Substitutions in an antibody Fv directed at a staphylococcal acetyltransferase

The target was a segment of the dihydrolipoyllysine-residue acetyltransferase component of the Staphylococcus pyruvate dehydrogenase complex, with the sequence: MEITMPKLGESVHEGTIEQWLVSVGDHIDEYEPLCEVITDKVTAEVPSTISGTITEILVEAGQTVAIDTIICKIETADEKTNETTEEIQAKVDEHTQKSTKKASATVEQTSNC

The starting binder was an antibody Fv with these heavy and light variable domains: VH: QVQLVESGGGVVQPGRSLRLSCAASGFTFSDYNMHWVRQAPGKGLEWVAVIFKNGTMAYSVDSVKGRFTISRDNSKNTLFLQMNSLRAEDTAVYYCAKQFKHKGPPPYLDVWGQGTTVTVSS VL: QSVLTQPPSVSAAPGQKVTISCSGSSSNLRYNSVSWYQQLPGTAPKLLIYDNNKRPSGIPDRFSGSKSGTSTTLGITGLQTGDEADYYCGTFLFTRNAYVFGGGTKLTVL

A model of the two together, with the target as the first chain:
Amino acid sequence: MEITMPKLGESVHEGTIEQWLVSVGDHIDEYEPLCEVITDKVTAEVPSTISGTITEILVEAGQTVAIDTIICKIETADEKTNETTEEIQAKVDEHTQKSTKKASATVEQTSNC
Amino acid sequence: QVQLVESGGGVVQPGRSLRLSCAASGFTFSDYNMHWVRQAPGKGLEWVAVIFKNGTMAYSVDSVKGRFTISRDNSKNTLFLQMNSLRAEDTAVYYCAKQFKHKGPPPYLDVWGQGTTVTVSS
Amino acid sequence: QSVLTQPPSVSAAPGQKVTISCSGSSSNLRYNSVSWYQQLPGTAPKLLIYDNNKRPSGIPDRFSGSKSGTSTTLGITGLQTGDEADYYCGTFLFTRNAYVFGGGTKLTVL
């Protein structure tokens, strides 16, 4: 499930990730904070709307993104509830395998020096 | 209490291989991501690789990709670094480091070993 | 090039205060929380400060950290000759699941 930058006020169009409170591989419960966000009006925590495991983080701290930008991905129990047991298990296994392949930094770490 | 002890360093010729080991004790090894960090003589710290607690995800610095493989055996509380096709620029002290179990503070390297020396020389 | 920039050296007299800066060279690193590592001569690094300004148990309060805008600072007060060491800032890259260090700062106590 994809988690987006929430609207933090009527006139707020973007937010800046101040700090991540989780990283890939962490379990998160519903209402647990994922990150802290700064806008031109507020500083706020962004709570998770679901329980699950963080599979990707797509935005670094210090980056400003528009409302509804995908900021992280969570593999959740709600996906299991909305699907058949066999389908849910296959999807979980597929997501775990894809996350493992995507999380390999072999291709994505091109140069540090 | 918490202790990391590296071994397997030595002097080797370019193009050869070495396998480093890091023995962990005093904590539940399988709960923590583990890192290798190296330091060339007279130089600063360079992060080399991380392996996740479950052993299925690993990441490394580009200069070692395709040559170095990080792995772990959680049943033996041991971290490994397989180093193939060694080059002179891989000459360094190699440190094993434990990542703090995150939720809340961002990840950091809270416990370090004393290091093992790798020298790649003709 | 180093992704985190530190001055190569700093110096001060015993009893004085010194600060060591650490800043990201790109926008996606300038706000990350940093940790500081002390490496005494001939020894392994050890954690000194985490999460910008927090001290692990056993680190004296004359070591402090702060973050302001794009810069993170290690402060050391009451300098002692035993504080001569190399100091590294480091940060975690959440999108890459990788760790990075600054180039290091050599502290000399004169």
């Amino acid at each position: 499930m994809e988690i987006t930058m929430p609207k933090l006020g009527e006139s707020v169009h973007e937010g800046t990730i101040e700090q991540w409170l989780v990283s890939v591989g962490d379990h998160i419960d519903e209402y647990e904070p994922l990150c802290e966000v700064i806008t031109d009006k507020v500083t706020a925590e962004v709570p998770s709307t679901i329980s699950g495991t963080i599979t990707e983080i797509l935005v670094e701290a210090g980056q400003t993104v528009a409302i509804d930008t995908i900021i992280c991905k969570i593999e959740t129990a709600d996906e299991k509830t909305n699907e058949t047991t066999e389908e849910i298990q296959a999807k979980v296994d597929e997501h775990t395998q894809k996350s493992t392949k995507k999380a390999s930094a072999t291709v994505e770490q091109t140069s540090n020096c | 209490q918490v202790q990391l002890v590296e071994s397997g360093g030595g002097v080797v010729q370019p193009g050869r291989s070495l396998r480093l080991s890091c023995a962990a004790s005093g904590f539940t090894f399988s709960d923590y991501n583990m890192h290798w960090v190296r330091q060339a003589p007279g130089k600063g710290l360079e992060w080399v690789a991380v392996i996740f607690k479950n052993g299925t995800m690993a990441y490394s610095v580009d200069s070692v990709k395709g040559r170095f493989t990080i792995s772990r055996d959680n049943s033996k509380n041991t971290l490994f670094l397989q180093m193939n096709s060694l080059r002179a620029e891989d000459t360094a002290v190699y440190y094993c480091a434990k990542q703090f179990k995150h939720k809340g503070p961002p990840p950091y390297l809270d416990v370090w070993g004393q290091g093992t020396t790798v020298t790649v020389s003709s | 090039q180093s992704v985190l920039t530190q001055p190569p050296s700093v110096s001060a007299a015993p009893g004085q205060k010194v600060t060591i800066s650490c800043s990201g060279s790109s926008s996606n690193l300038r706000y990350n929380s940093v940790s500081w590592y002390q490496q005494l001569p001939g020894t392994a690094p050890k954690l000194l400060i985490y999460d910008n300004n927090k001290r692990p148990s056993g680190i004296p309060d004359r070591f402090s950290g702060s973050k302001s805008g794009t810069s993170t600072t290690l402060g050391i007060t009451g300098l002692q000759t035993g504080d001569e060491a190399d100091y590294y800032c480091g940060t975690f890259l959440f999108t890459r699941n990788a760790y990075v260090f600054g180039g290091g700062t050599k502290l000399t106590v004169l």

Residues are numbered sequentially along each chain, not by an antibody convention. The site comprised mainly two stretches of strand and loop on the target, Gln19 to His27 and Ile57 to Gly62, together with Glu32. In the starting model, light Phe94 of CDR-L3 spanned both stretches, while light Thr95 lay along target Ile57 to Glu60 and hydrogen-bonded to Glu60. Heavy Phe52, heavy Met57 and light Asn97 gathered around target Val24. From CDR-H3, heavy His102 hydrogen-bonded to target Asp26, and heavy Lys103 formed a salt bridge with target Glu32.

Each mutant was made from the best design so far, termed the current lead, and compared with it. All structures and effects reported here were computed, not measured.

(1) The first substitution was light S27R in CDR-L1, where the serine had only grazed target Ala61. Predicted recognition of the target was about equal to that of the starting design, which remained the lead. The binder shifted, and the arginine formed a hydrogen bond to the backbone of target Gly62. The cost of ordering a long, flexible side chain may have offset this bond.

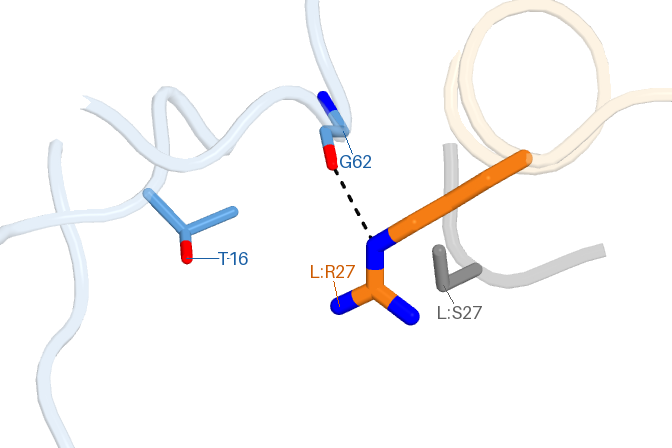
Light S27R is shown with target Thr16 and Gly62, with the old side chain in gray, the new one in orange and target residues in blue. Each close-up shows one of several predicted models, with close polar atoms joined by dashes; only those that persist from model to model count as bonds in the text.

(2) Light F94P replaced the CDR-L3 phenylalanine that rested against target Trp20, Val22, Ser23 and Ile57 and made a backbone hydrogen bond to Glu60. With this substitution, engagement of the target was predicted to be severely impaired, and the lead was unchanged. The mutant could not be placed on the target with confidence, so its contacts were unknown. Proline lacks both an aromatic ring and a backbone amide hydrogen, and it may therefore have disrupted packing and hydrogen bonding together.

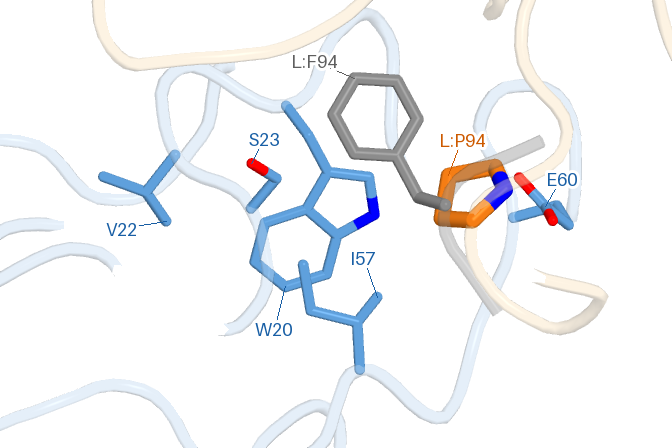
Light F94P is laid onto the earlier design's pose, beside target Trp20, Val22, Ser23, Ile57 and Glu60.

(3) Heavy Y59L altered a CDR-H2 tyrosine that had no consistent contact with the target. This mutant was predicted to be a far weaker binder than the current lead and was not retained. No reliable binding geometry emerged, and direct contacts did not explain the loss. The tyrosine may have supported neighbouring loops in a way that the smaller leucine could not.

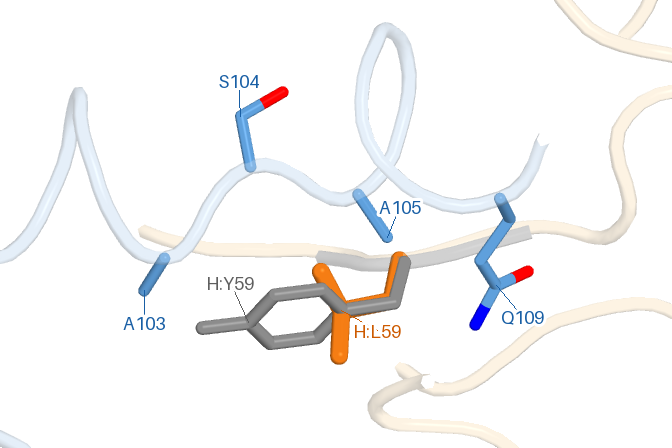
Heavy Y59L is laid onto the earlier design's pose, with target Ala103, Ser104, Ala105 and Gln109.

(4) Heavy F52L exchanged the CDR-H2 phenylalanine lying against target Val24 for leucine. The prediction was for better binding, and the mutant became the current lead. In the adjusted complex, the leucine made only glancing contact with target Val24 and Gly25. Since local packing had not increased, the smaller hydrophobic side chain perhaps allowed the rest of the Fv to settle more favourably.

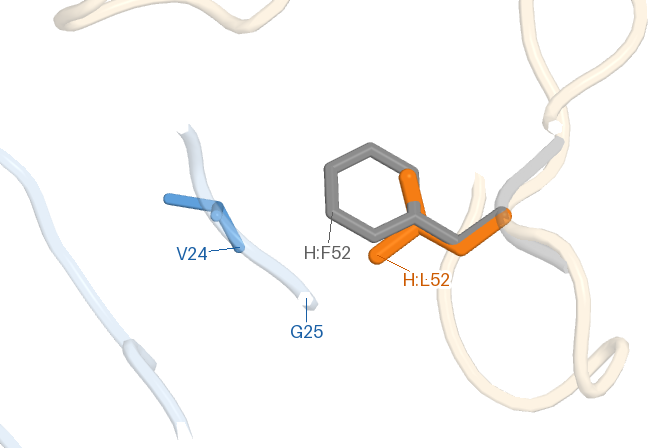
Heavy F52L is shown with target Val24 and Gly25, with the old binder laid onto the new pose.

(5) Heavy P106H changed a CDR-H3 proline that sat against target Gln19. The mutant seemed, by prediction, to bind far less strongly than the current lead and was set aside. Its modelled placement was too uncertain to assign contacts to the histidine. Loss of the proline's backbone restraint, or the added bulk, could have disturbed the loop.

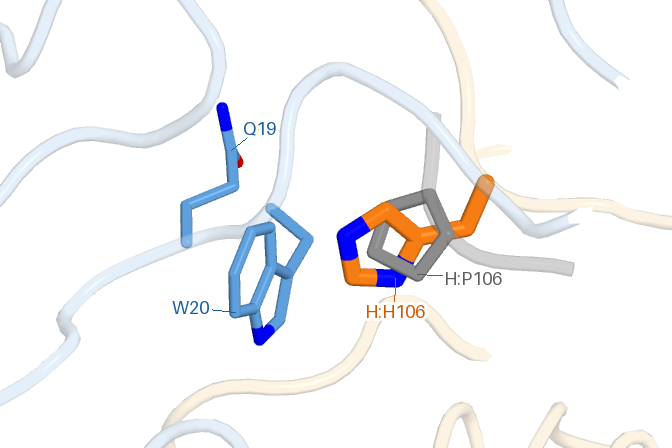
Heavy P106H is shown beside target Gln19 and Trp20.

(6) Heavy P106L replaced the same proline, next to target Gln19, with leucine. Computed recognition was far poorer than in the current lead, so the proline stayed. The leucine still contacted target Gln19, although the binder had moved, indicating that this contact alone was insufficient. As both a polar and a hydrophobic replacement fared badly, the position probably depended on the compact shape or restricted backbone of proline.

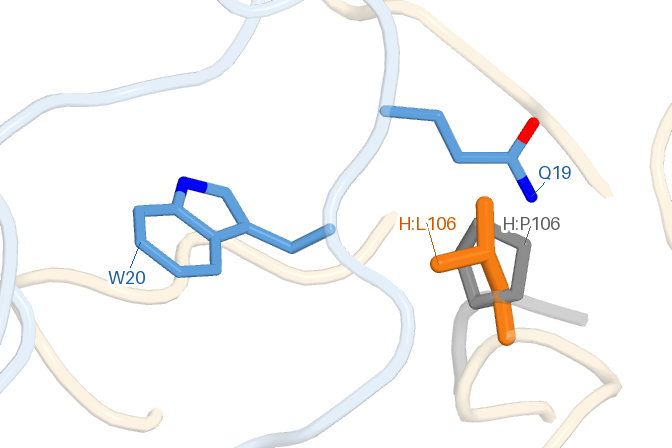
Heavy P106L is shown beside target Gln19 and Trp20.

(7) Heavy P105G in CDR-H3 was combined with light N32L in CDR-L1. The proline had no persistent target contact, and the asparagine only brushed target Ala61. With both substitutions, engagement was expected to be enhanced, and the pair joined heavy F52L in the current lead. Neither new residue held a contact with the target, but the interface rearranged. Heavy Lys101 gained a salt bridge with target Asp26, while heavy Lys103 lost its packing against that aspartate and its hydrogen bond to the backbone of target His27. The backbone hydrogen bond between heavy Gly104 and target Leu21 also disappeared. Glycine may have freed CDR-H3 to form a better charge pair, although the gain could not be assigned to either substitution alone.

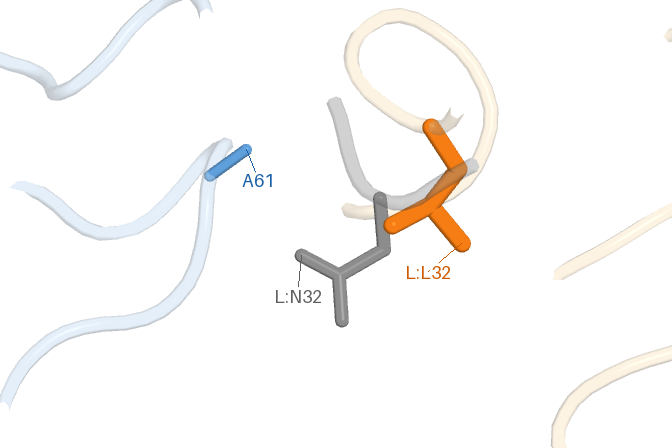
Light N32L is shown with target Ala61.

(8) Heavy M57P and light F94H were introduced together. The CDR-H2 methionine had leaned on target Val24, and the phenylalanine on target Trp20, Val22, Ser23 and Ile57. The mutant was essentially no different from the current lead in predicted binding, and neither substitution was carried forward. In the shifted complex, the proline did not engage the target. The histidine lost contact with target Val22 but kept Trp20, Ser23 and Ile57, along with the backbone hydrogen bond to Glu60. Set against light F94P, this suggested that a flat ring on an ordinary backbone met the main needs of the position, though compensation between the two substitutions remained possible.

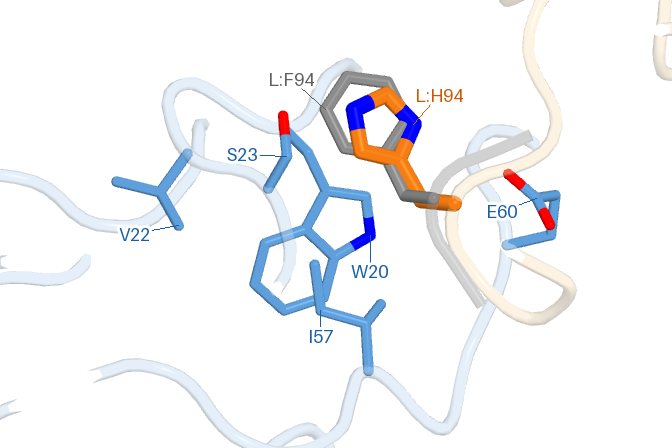
Light F94H is shown among target Trp20, Val22, Ser23, Ile57 and Glu60.

(9) Light S33A removed the hydroxyl from a CDR-L1 serine that made no regular contact with the target. The computed verdict was no appreciable difference, and the serine was kept. Despite some movement of the binder, the alanine likewise stayed out of contact. The hydroxyl thus appeared to contribute little.

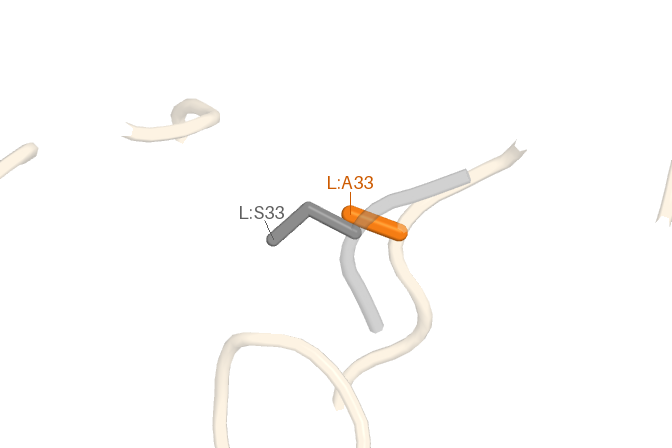
Light S33A is shown with no target residue near enough to be drawn.

(10) Heavy T56V changed a CDR-H2 threonine that marginally contacted Glu108 and Gln109, near the C terminus of the target sequence. The modelled mutant appeared to bind about as strongly as the current lead, which was retained. The binder was repositioned, and the valine had no lasting target contact. Those peripheral contacts were probably worth little, and valine preserved the size and branching of threonine.

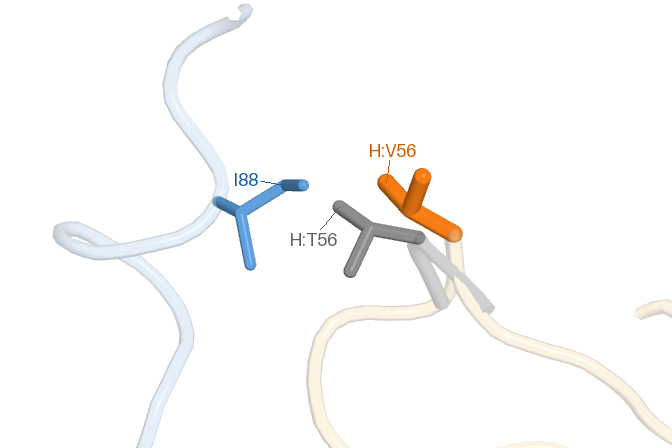
Heavy T56V is shown with target Ile88, with the old binder laid onto the new pose.

(11) Light S27Q and light Y31T were paired in CDR-L1. In the current lead the serine no longer contacted the target consistently, whereas the tyrosine lay across target Thr16, Glu18, Ala61 and Gly62. Predicted recognition was poorer in this mutant, and both substitutions were dropped. As the binder shifted, the glutamine just reached target Gly62, while the threonine rested on that glycine and hydrogen-bonded to its backbone. Loss of the broad tyrosine surface was the likelier cause, but the two effects were not separated.

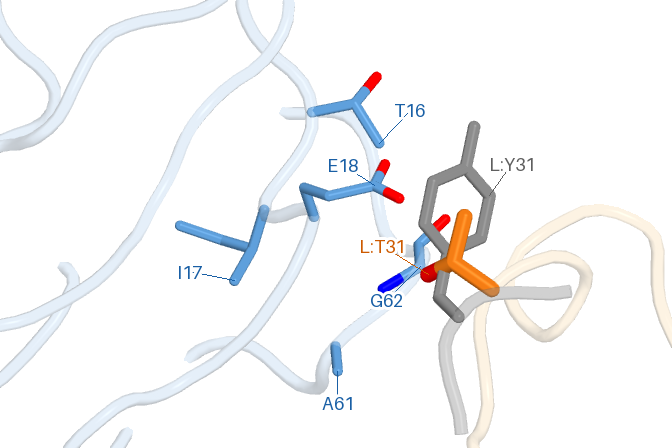
Light Y31T is shown with target Thr16, Ile17, Glu18, Ala61 and Gly62.

(12) Light Y31K replaced only the tyrosine, which covered target Thr16, Glu18, Ala61 and Gly62. On taking up lysine, the binder was predicted to suffer greatly impaired engagement, so the lead stood. In an altered arrangement, the lysine formed a salt bridge with target Glu18 and kept contact with Gly62. A charge pair apparently could not make up for the lost aromatic packing, a reading that also fitted the threonine mutant.

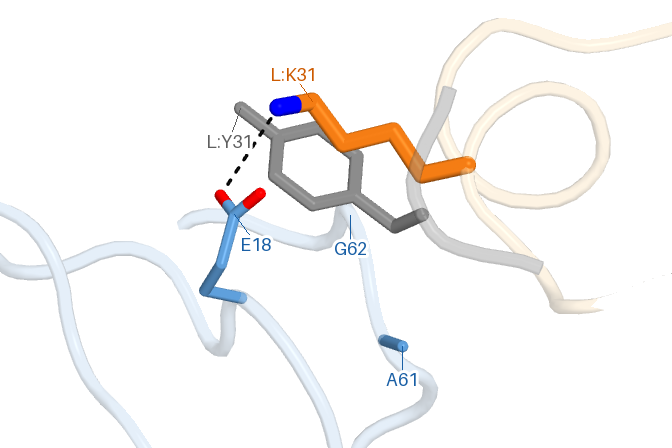
Light Y31K is shown with target Glu18, Ala61 and Gly62, with the old binder laid onto the new pose.

(13) Heavy K53N substituted a CDR-H2 lysine that lightly touched target Gly25. The mutant was computed to be a weaker binder than the current lead and was not adopted. The binder moved, leaving the asparagine without a stable target contact. So slight a change in contacts did not readily explain the result, although the positive charge might have offered longer-range attraction to this acidic target.

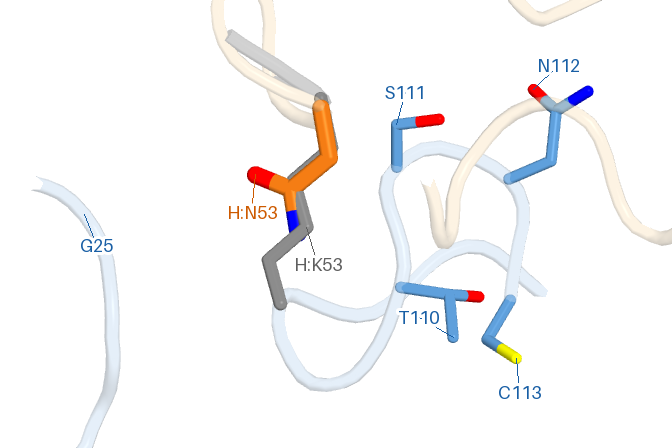
Heavy K53N is shown with target Gly25 and Thr110 to Cys113.

(14) Heavy H102P altered the CDR-H3 histidine that had contacted target Ser23 and Asp26 at the start but had no sustained contact in the current lead. The prediction was for better binding, and this mutant became the lead. The proline did not engage the target itself, but the complex adjusted so that the adjacent heavy Lys101 gained packing against target Val22 and Ser23. Proline may have held the loop in a shape that presented this lysine more closely.

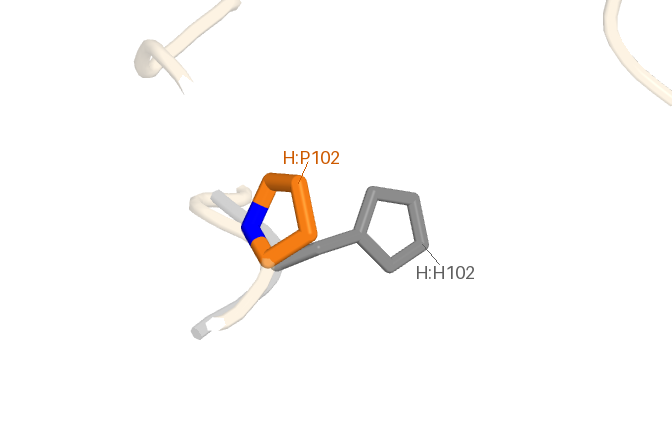
Heavy H102P is shown with no target residue close enough to be drawn.

(15) Heavy N54D placed a negative charge at a CDR-H2 asparagine that lacked any steady contact with the target. The mutant seemed in the model to bind about as strongly as the current lead, which was kept. The aspartate also remained out of contact, and a shift of the binder separated heavy Met57 from target Val24. As in the mutant containing heavy M57P, that contact appeared dispensable.

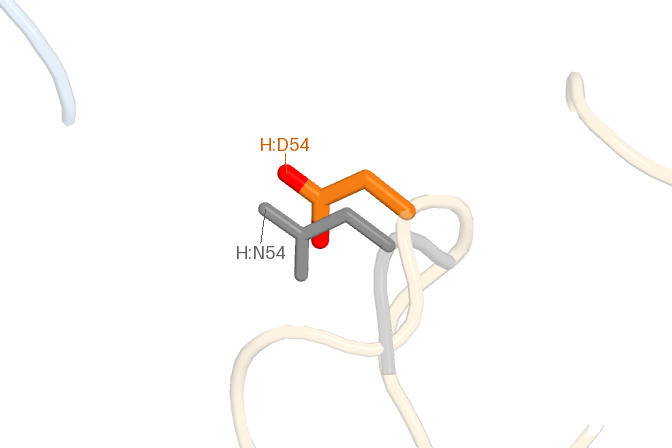
Heavy N54D is shown with no target residue within drawing range.

The best design overall carried heavy F52L, H102P and P105G together with light N32L. It was predicted to bind far better than the starting Fv, and its interface was modelled with confidence. Its sequence was: VH: QVQLVESGGGVVQPGRSLRLSCAASGFTFSDYNMHWVRQAPGKGLEWVAVILKNGTMAYSVDSVKGRFTISRDNSKNTLFLQMNSLRAEDTAVYYCAKQFKPKGGPPYLDVWGQGTTVTVSS VL: QSVLTQPPSVSAAPGQKVTISCSGSSSNLRYLSVSWYQQLPGTAPKLLIYDNNKRPSGIPDRFSGSKSGTSTTLGITGLQTGDEADYYCGTFLFTRNAYVFGGGTKLTVL

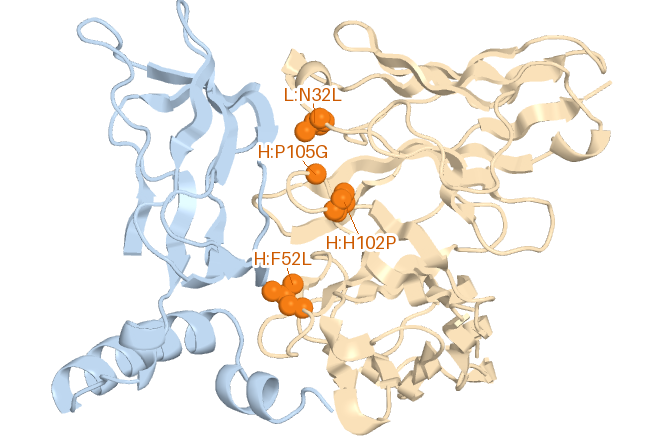
The final complex is shown with the target in pale blue, the binder in pale orange and the side chains that differ from the start as orange spheres.

Taken together, the predictions favoured a binder that covered the target's hydrophobic patches and met its acidic residues with CDR-H3 lysines. On the light chain, Phe94 lay against target Trp20, Val22, Ser23 and Ile57, and Thr95 followed target Ile57 to Glu60, with both hydrogen-bonding to Glu60. Light position 94 appeared to need a flat ring and a backbone free to hydrogen-bond, with histidine tolerated in a double mutant. Light position 31 was best served by tyrosine, lying over target Glu18, Ala61 and Gly62.

On the heavy chain, Lys101 paired with target Asp26, lay along Val22 and Ser23, and hydrogen-bonded to the Leu21 backbone, while heavy Lys103 paired with target Glu32. Neither these lysines nor light Thr95 were varied, so their roles rested on modelled contacts alone. Target Val24 was met by heavy Leu52, heavy Met57 and light Asn97, with leucine preferred to phenylalanine at heavy position 52. The favoured CDR-H3 had proline at positions 102 and 106 and glycine at 105, the last assessed only alongside light Leu32.

The predictions argued against proline at light position 94, against trading light Tyr31 for a polar contact, and against replacing heavy Pro106, Tyr59 or Lys53. Those heavy-chain residues mattered to predicted binding despite little or no direct contact, so a sparse set of contacts was a poor guide to which positions could safely be changed.